# Nanobody mutations against a Melioribacter protein

The target is the surface-adhesin protein E-like domain-containing protein from Melioribacter.

Target sequence: MLILVYIIQIILPLFQSDSENWVPVENYREGKLYVDASSLKKFDDDYYVWVLEEHDPPVKIESIDKKIYKTKTYFVINKPSKRYSIIQIIFYDINNNVLKSYSYNISEQVKYTSPILEGSKIESVMIQCIMLTDVRKPTNN

Starting nanobody, numbered sequentially: EVQLVESGGGLVQTGDSLRLSCAASGSTREFLEMAWFRQAPGKQRELVARVLLLGSTEYADFAKVRFTISRDTAKQTVYLQMSSLRPEDTAVYYCAVAGIPYDYWGQGTQVTVSS

The predicted pose of the binder on its target:
């Protein structure tokens, strides 16, 4: 009985704290943008990744009464097509309380709706995902 | 269901300006991105500009100087202000919503720029 309770207490803090690893997105100079290296998954040609953006100054949009200090976005990114979709967006206040969450079902038919533009924020995210998952390689055939 | 209706196209001369409008109607506020695309005859459809949920804008390289995208969230309308039009800008211009579970497109509005 006591051993089981002790093990649960040790395991619970590890699960709560060890799952996130916010890595700054290199070459993004317009603010604070991070990818979660711990949740980043590559499945076939797709990257699934949580992205954190910290807003300074905070952002206001009409549908939300309070200012948005952080945004977490869950992306699916396809490198071959240079397209992406948003699966979830979460807005946070200054105290990390959730202000609003939007979730989207994506299907095989509509998975990659948005083009990735050269020089865009999402291109920088894609490049960071590649750097975190690929063995360093020169251009090859 | 979302419906997108474009307007403002037409025949103009090189150097003219046009303003395209796209009115969105349908279910609740779910537009993460609103965008303009164009397709010239025999070419692939290409992104012109988009406006994101938090209000930032992104442009294709050919559009950065001459075109401006804006959104009126109260009217659920996105605009494309095109200036210094050239014959190369001749295309059907499509309004689209991206980053939502469905890829919604308008029927397109023709822009023709004569020499």
């Amino acid at each position: 009985m006591l051993i089981l309770v002790y093990i649960i207490q040790i395991i619970l803090p590890l699960f709560q704290s060890d799952s996130e690893n916010w890595v700054p997105v290199e070459n993004y100079r317009e603010g604070k943008l991070y990818v979660d290296a711990s949740s980043l998954k590559k499945f076939d040609d797709d990257y699934y990744v949580w992205v954190l953006e910290e807003h300074d100054p905070p952002v206001k949009i009409e549908s939300i009464d309070k200012k948005i200090y952080k945004t977490k976005t869950y992306f699916v990114i396809n490198k071959p097509s240079k397209r992406y979709s948003i699966i979830q967006i979460i807005f946070y206040d200054i105290n990390n309380n959730v202000l609003k969450s939007y979730s989207y079902n994506i299907s095989e038919q509509v998975k990659y709706t948005s083009p990735i533009l050269e020089g865009s924020k999402i291109e920088s995210v894609m490049i960071q995902c590649i750097m975190l998952t690929d063995v360093r390689k020169p251009t090859n055939n | 269901e979302v419906q997108l209706v474009e307007s403002g196209g037409g025949l103009v001369q090189t150097g003219d300006s046009l303003r395209l409008s796209c009115a969105a109607s349908g279910s609740t506020r779910e537009f993460l991105e609103m965008a303009w695309f164009r397709q010239a005859p025999g070419k692939q459809r290409e992104l012109v500009a988009r406006v994101l949920l938090l209000g930032s804008t992104e442009y294709a390289d050919f559009a950065k100087v001459r075109f401006t995208i804006s959104r009126d969230t109260a009217k659920q309308t996105v605009y494309l202000q095109m200036s210094s039009l050239r014959p190369e800008d001749t295309a059907v211009y499509y309004c689209a919503v991206a980053g939502i579970p469905y890829d919604y497109w308008g029927q397109g509005t023709q822009v023709t720029v004569s020499s």

The structures and binding effects described here are computed predictions, and none has been measured.

## Trial 1: R50K

Q: The starting nanobody is our first parent. Its Arg50, in CDR2, hydrogen-bonds to the backbone of target Pro115. What happens with lysine there?

A: Predicted affinity falls sharply, and the parent stays. The variant cannot be placed reliably on the target. Lysine keeps the positive charge, so arginine's reach and flat, hydrogen-bonding guanidinium group probably matter.

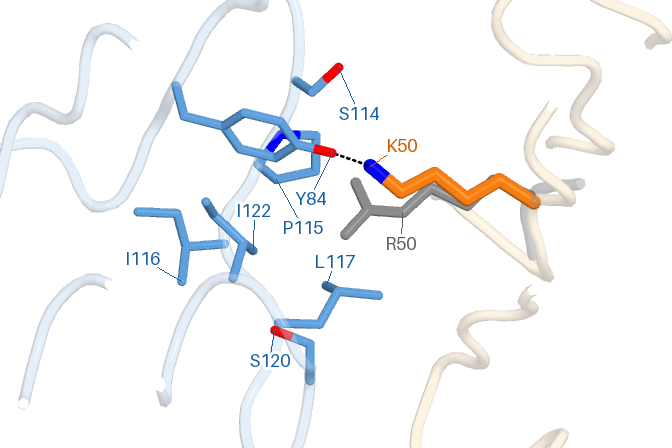
R50K near target Tyr84 and Pro115, with the old side chain gray, the new one orange and target residues blue. Each close-up shows one of several predicted models, with close polar atoms joined by dashes; the discussion ignores those that don't recur across predictions.

## Trial 2: L32Y

Q: Binder Leu32, in CDR1, rests against target Ile86, Ile89 and Tyr104. How does tyrosine compare?

A: It scores above the parent, and L32Y is carried forward. Tyr32 keeps the packing with Ile86 and Tyr104 and hydrogen-bonds to the Ile86 backbone, while binder Leu53 gains contact with target Tyr102. The ring likely suits the hydrophobic patch while the hydroxyl anchors it.

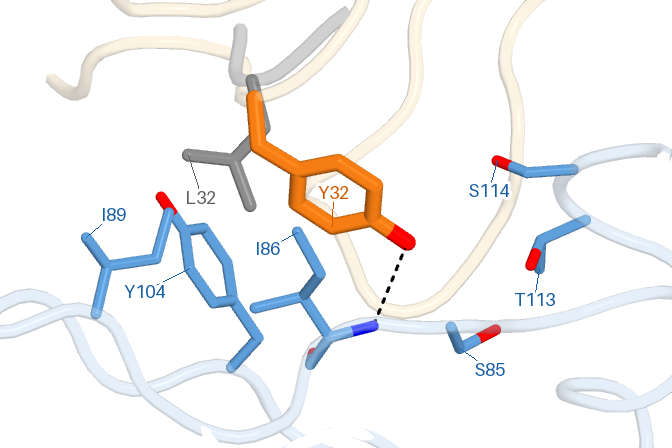
L32Y beside target Ile86, Ile89 and Tyr104.

## Trial 3: R50G+Y59D

Q: In CDR2, Arg50 now lies against target Tyr84 as well as bonding to Pro115, and Tyr59 grazes target Leu117. What do glycine and aspartate do in their places?

A: The pair scores far below the parent and is dropped. No dependable binding mode emerges. Losing arginine is a plausible cause, given trial 1, but Y59D may contribute.

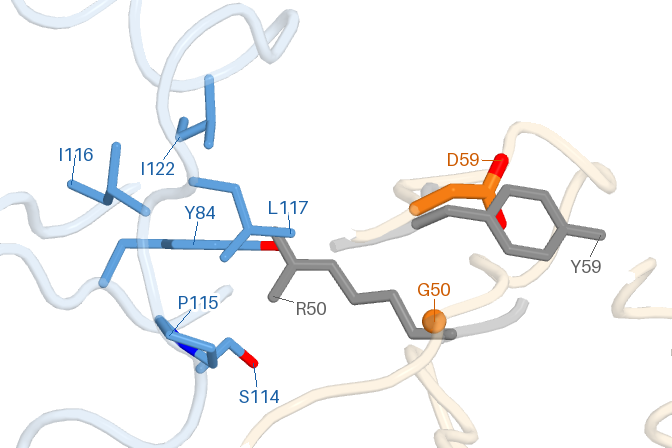
R50G+Y59D with target Tyr84, Pro115 and Leu117.

## Trial 4: E30M+L53V

Q: Glu30 in CDR1 touches target Tyr102, and Leu53 in CDR2 touches target Phe91 and Tyr102. Suppose they become methionine and valine?

A: Predicted affinity falls, so neither is kept. Met30 still meets Tyr102, and the backbones of binder Met30 and Ala74 bond to target Tyr104 and Glu62, respectively. The shorter Val53 reaches only Phe91, which may be the cost, though the two mutations are not separated.

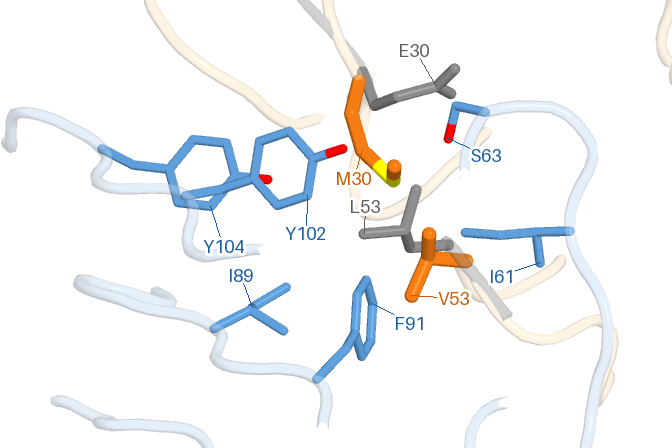
E30M+L53V near target Phe91, Tyr102 and Tyr104.

## Trial 5: I100V+D103R

Q: In CDR3, Ile100 has no lasting target contact in this parent, and Asp103 sits against target Thr113. What follows from valine at 100 and arginine at 103?

A: Predicted affinity rises, and this becomes the parent. Val100 only brushes target Asn105, while Arg103 keeps the packing and hydrogen-bonds to the Thr113 backbone and target Ser114. Those bonds may explain the gain, but this trial alone cannot divide the credit.

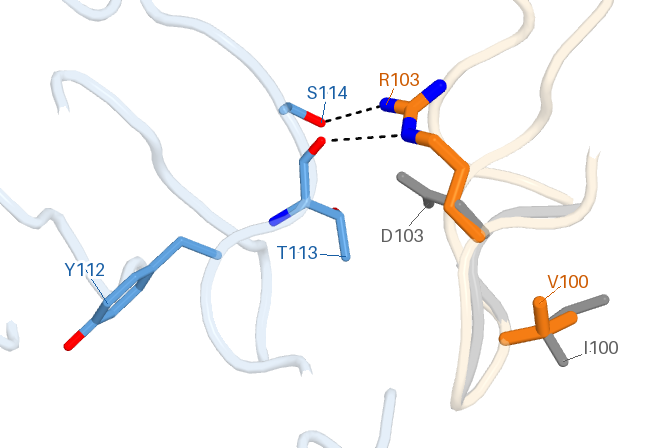
I100V+D103R with target Tyr112, Thr113 and Ser114.

## Trial 6: Y32L

Q: Binder Tyr32 lies against target Ile86 and Tyr104, bonding to the Ile86 backbone and now to target Thr113. What if leucine returns?

A: The reversion scores below the parent, so tyrosine stays. Leu32 contacts target Ile86, Ile89 and Tyr104 but makes neither bond, and binder Glu30 loses a backbone bond that it makes to Tyr104 in the parent. Hydrophobic packing alone seems to offer less here.

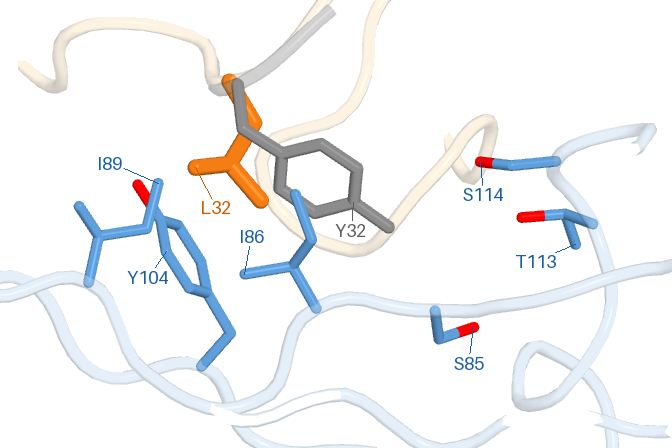
Y32L beside target Ile86, Tyr104 and Thr113.

## Trial 7: L54R

Q: Leu54 in CDR2 nestles among target Val59, Ile61 and Phe91. How does arginine fare there?

A: Predicted affinity falls steeply, and leucine is retained. The variant has no trustworthy placement, probably because this nonpolar patch offers nothing to compensate a buried charge.

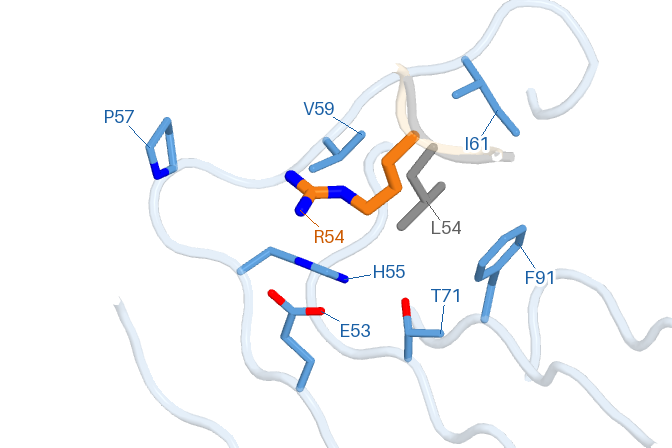
L54R laid onto the parent's pose, near target Val59, Ile61 and Phe91.

## Trial 8: Y32R+R50L

Q: Binder Tyr32 engages target Ile86, Tyr104 and Thr113, while binder Arg50 engages target Tyr84 and Pro115. What comes of arginine at 32 and leucine at 50?

A: This variant scores far below the parent and is set aside. Neither new residue holds a stable contact, and the nanobody shifts. Its Phe31 meets target Ile61 and Tyr102, while its Glu33 loses a bond to target Ser114. Removing both anchors likely unsettles the interface.

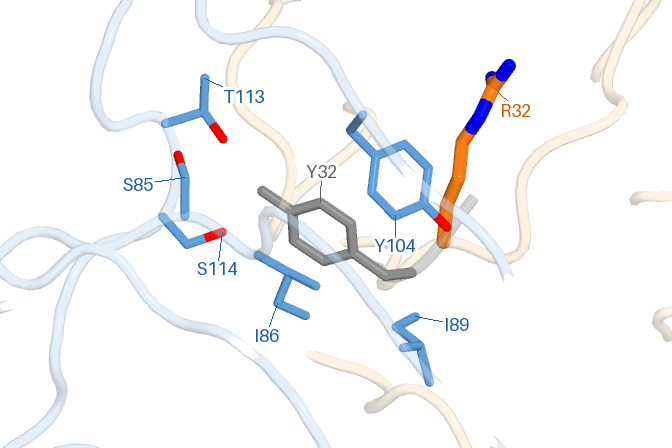
Y32R with target Ile86, Tyr104 and Thr113.

## Trial 9: Y32F+R50H

Q: Take the same binder residues, with their bonds to the backbones of target Ile86 and Pro115. What about phenylalanine at 32 and histidine at 50?

A: Predicted affinity falls a long way, and the parent stands. Phe32 packs against target Ile86 and Tyr104 without hydrogen bonds, and His50 only skims target Tyr84 and Pro115. Binder Phe37 also loses Pro115, although binder Glu58 gains target Ser120 and Lys121. The missing hydroxyl and histidine's shorter reach could both contribute.

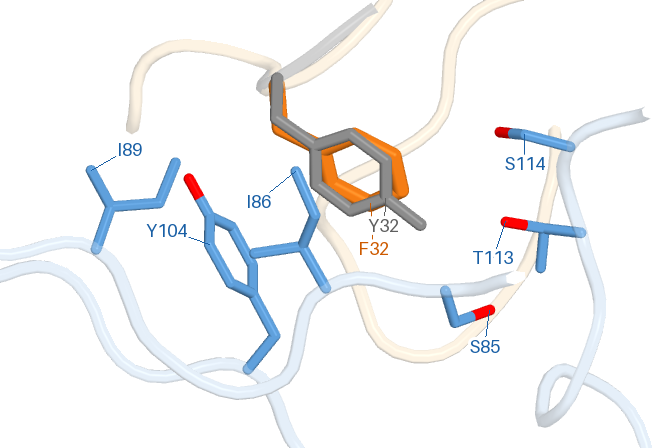
Y32F near target Ile86, Tyr104 and Thr113.

## Trial 10: E58R

Q: Glu58 in CDR2 makes only glancing contact with target Leu117, Ser120 and Lys121. What does reversing its charge do?

A: The variant scores far below the parent and is discarded. No reliable complex is predicted. Repulsion from Lys121 is possible, but such light contacts do not explain so large an effect.

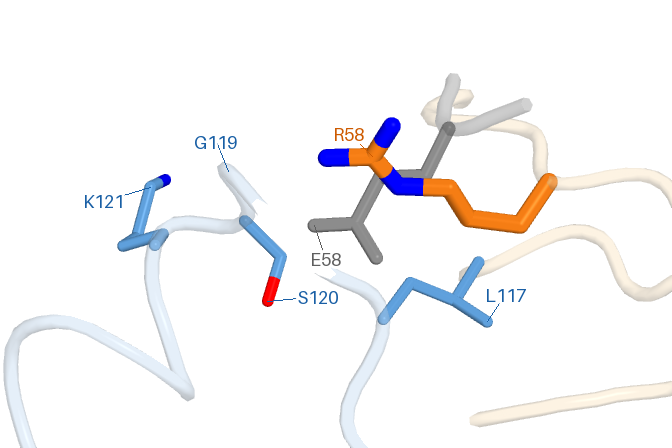
E58R beside target Leu117, Ser120 and Lys121.

## Trial 11: G99Y

Q: Gly99 in CDR3 just brushes target Tyr104. What happens when it becomes tyrosine?

A: Predicted affinity falls, and glycine remains. Tyr99 still only brushes Tyr104. Binder Pro101 gains target Val110, but binder Glu30, Tyr32 and Glu33 lose their respective bonds to target Tyr104, Ile86 and Tyr84. The added bulk may nudge neighboring residues out of position.

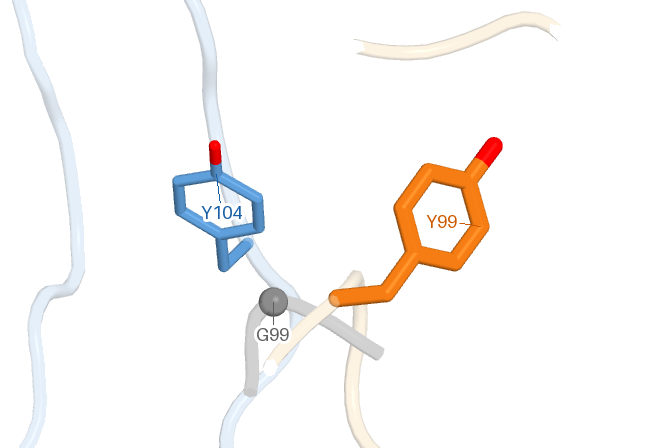
G99Y with target Tyr104.

## Trial 12: E30I+Y32V

Q: Binder Glu30 touches target Tyr102 and bonds through its backbone to target Tyr104, while binder Tyr32 bonds to target Ile86 and Thr113. How do isoleucine and valine compare?

A: Together they score below the parent and are not kept. Ile30 meets Tyr102, Val32 meets target Ile86, Ile89 and Tyr104, and binder Pro101 gains target Ile106 and Val110. This packing apparently does not repay the hydrogen bonds lost at both positions.

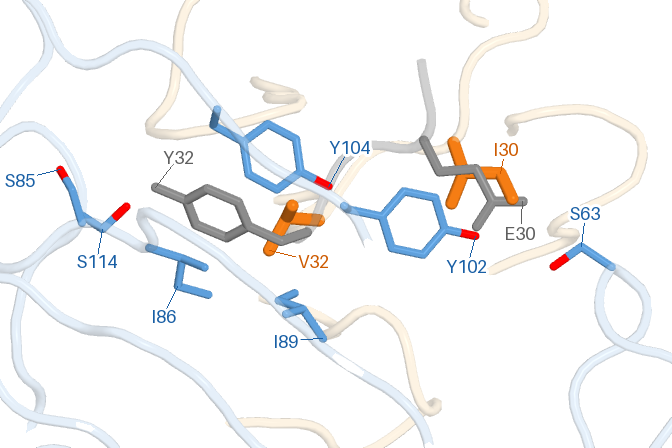
E30I+Y32V near target Ile86, Tyr102 and Tyr104.

## Trial 13: R103I

Q: Binder Arg103 rests on target Thr113, bonding to its backbone and to target Ser114. What does isoleucine change?

A: Predicted affinity falls, so arginine stays. Ile103 preserves the packing but neither bond, which suggests that arginine's polar tip contributes.

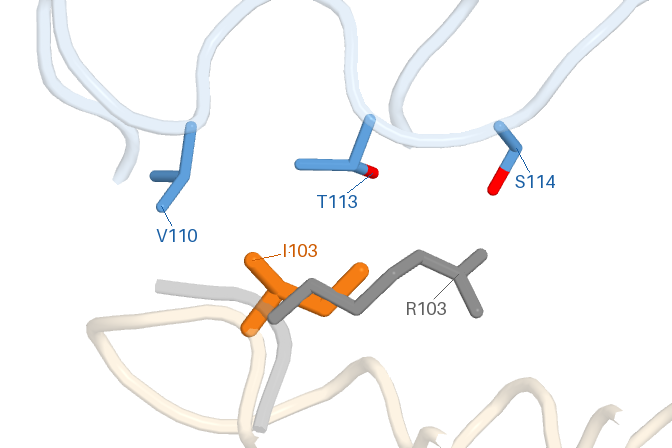
R103I beside target Val110, Thr113 and Ser114.

## Trial 14: Y32K

Q: Binder Tyr32 spans target Ile86, Tyr104 and Thr113. How does a flexible, charged lysine do there?

A: It scores below the parent and is dropped. Lys32 retains only Tyr104, although binder Val100 now meets that ring too and the binder's Gly99 backbone bonds to Thr113. Lysine probably fits the surface around Ile86 less well than tyrosine does.

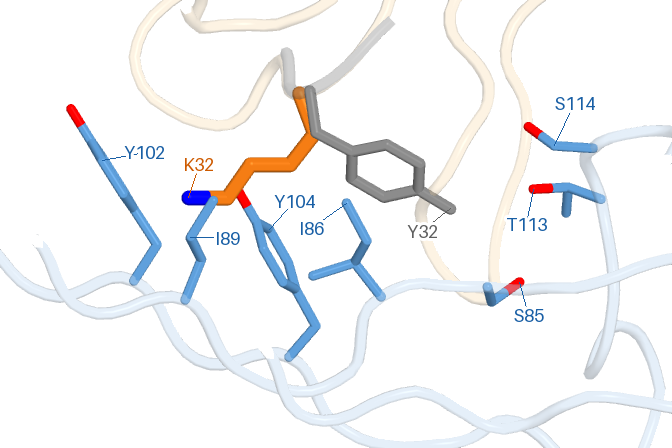
Y32K with target Ile86, Tyr104 and Thr113.

## Trial 15: E33H+E58T

Q: Glu33 in CDR1 hydrogen-bonds to target Tyr84 and Ser114, and binder Glu58 skims target Leu117, Ser120 and Lys121. What if they become histidine and threonine?

A: There is a large fall in predicted affinity, and both glutamates stay. The variant finds no convincing placement. Histidine may not reproduce the carboxylate's bonds, but position 58 is also sensitive in trial 10, so either mutation could be responsible.

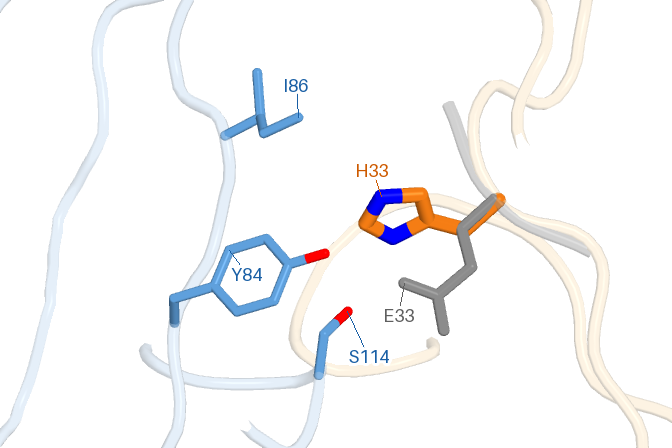
E33H laid onto the parent's pose, near target Tyr84, Ile86 and Ser114.

## Trial 16: Y32L+R103D

Q: Binder Tyr32 bonds to target Ile86 and Thr113, and binder Arg103 to target Thr113 and Ser114. What happens when both revert to their starting residues?

A: The double reversion scores far below the parent, which is retained. Leu32 packs without bonding, Asp103 has no persistent contact, and binder Glu30 and Glu33 lose bonds to target Tyr104 and Ser114. The fall exceeds that of Y32L alone, again supporting a role for Arg103.

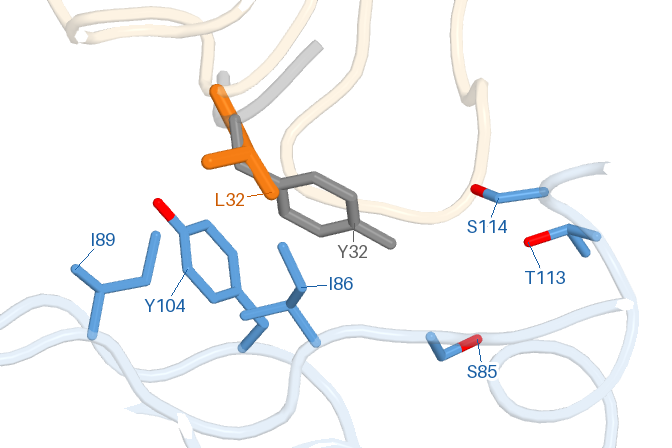
Y32L near target Ile86, Ile89 and Tyr104.

## Trial 17: Y102R

Q: The binder's own Tyr102, in CDR3, leans on target Val110. What does arginine do there?

A: Predicted affinity rises, and Y102R is kept. Arg102 hardly touches Val110, but the binder's Pro101 backbone now bonds to target Ser107. Binder Tyr32 gains target Ser85 while losing its bond to target Thr113. The benefit may come from the loop resettling, since arginine's own contacts do not explain it.

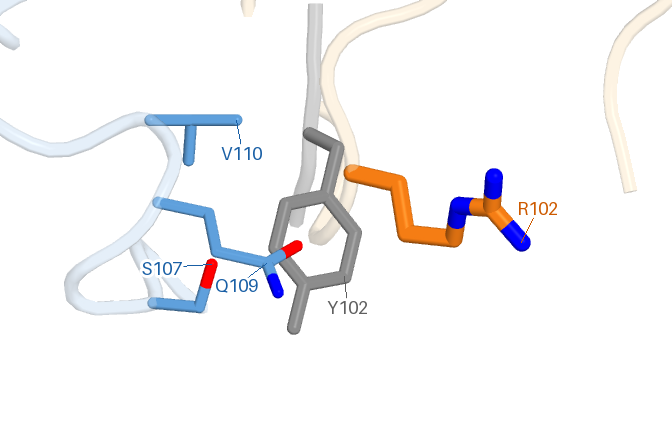
Y102R with target Ser107, Gln109 and Val110.

## The design with L32Y+I100V+Y102R+D103R

The overall best design carries these four mutations. It scores far above the starting nanobody, and its interface is predicted with confidence.

Final sequence: EVQLVESGGGLVQTGDSLRLSCAASGSTREFYEMAWFRQAPGKQRELVARVLLLGSTEYADFAKVRFTISRDTAKQTVYLQMSSLRPEDTAVYYCAVAGVPRRYWGQGTQVTVSS

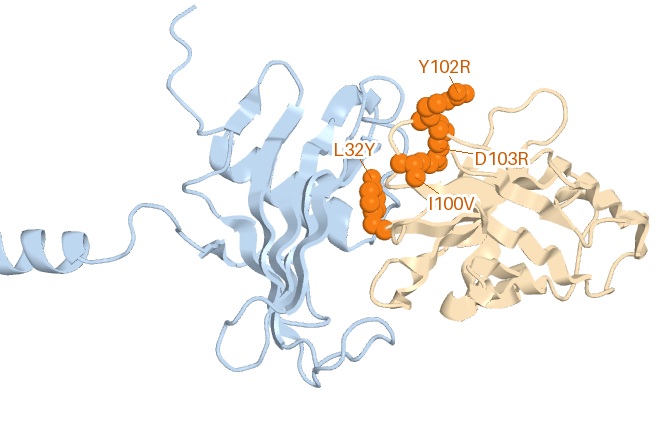
The whole final complex, with the target pale blue, the binder pale orange and the side chains of L32Y+I100V+Y102R+D103R as orange spheres.

## What this target wants from a binder

The predictions favor side chains that pack against the target while hydrogen-bonding to its backbone: tyrosine at binder position 32, against target Ile86 and Tyr104, and arginine at 50, against target Tyr84 and Pro115. Arginine is also preferred at 103, beside target Thr113, although only its packing persists in the final model, and at 102, where the effect seems indirect.

Around these, the favored binder keeps Leu53 and Leu54 on the hydrophobic patch around target Phe91, and framework Phe37 and Leu47 on target Pro115. It also keeps Glu33, bonded to target Ser114, and Glu30, which ends up bonded to target Ser63 and Tyr102. Of this group, only Leu54 is tested alone.

The predictions argue against arginine at binder positions 54 and 58, tyrosine at 99, and aliphatic or charged replacements for Tyr32. Every tested variant lacking Arg50 scores far below its parent, even the one that preserves the charge.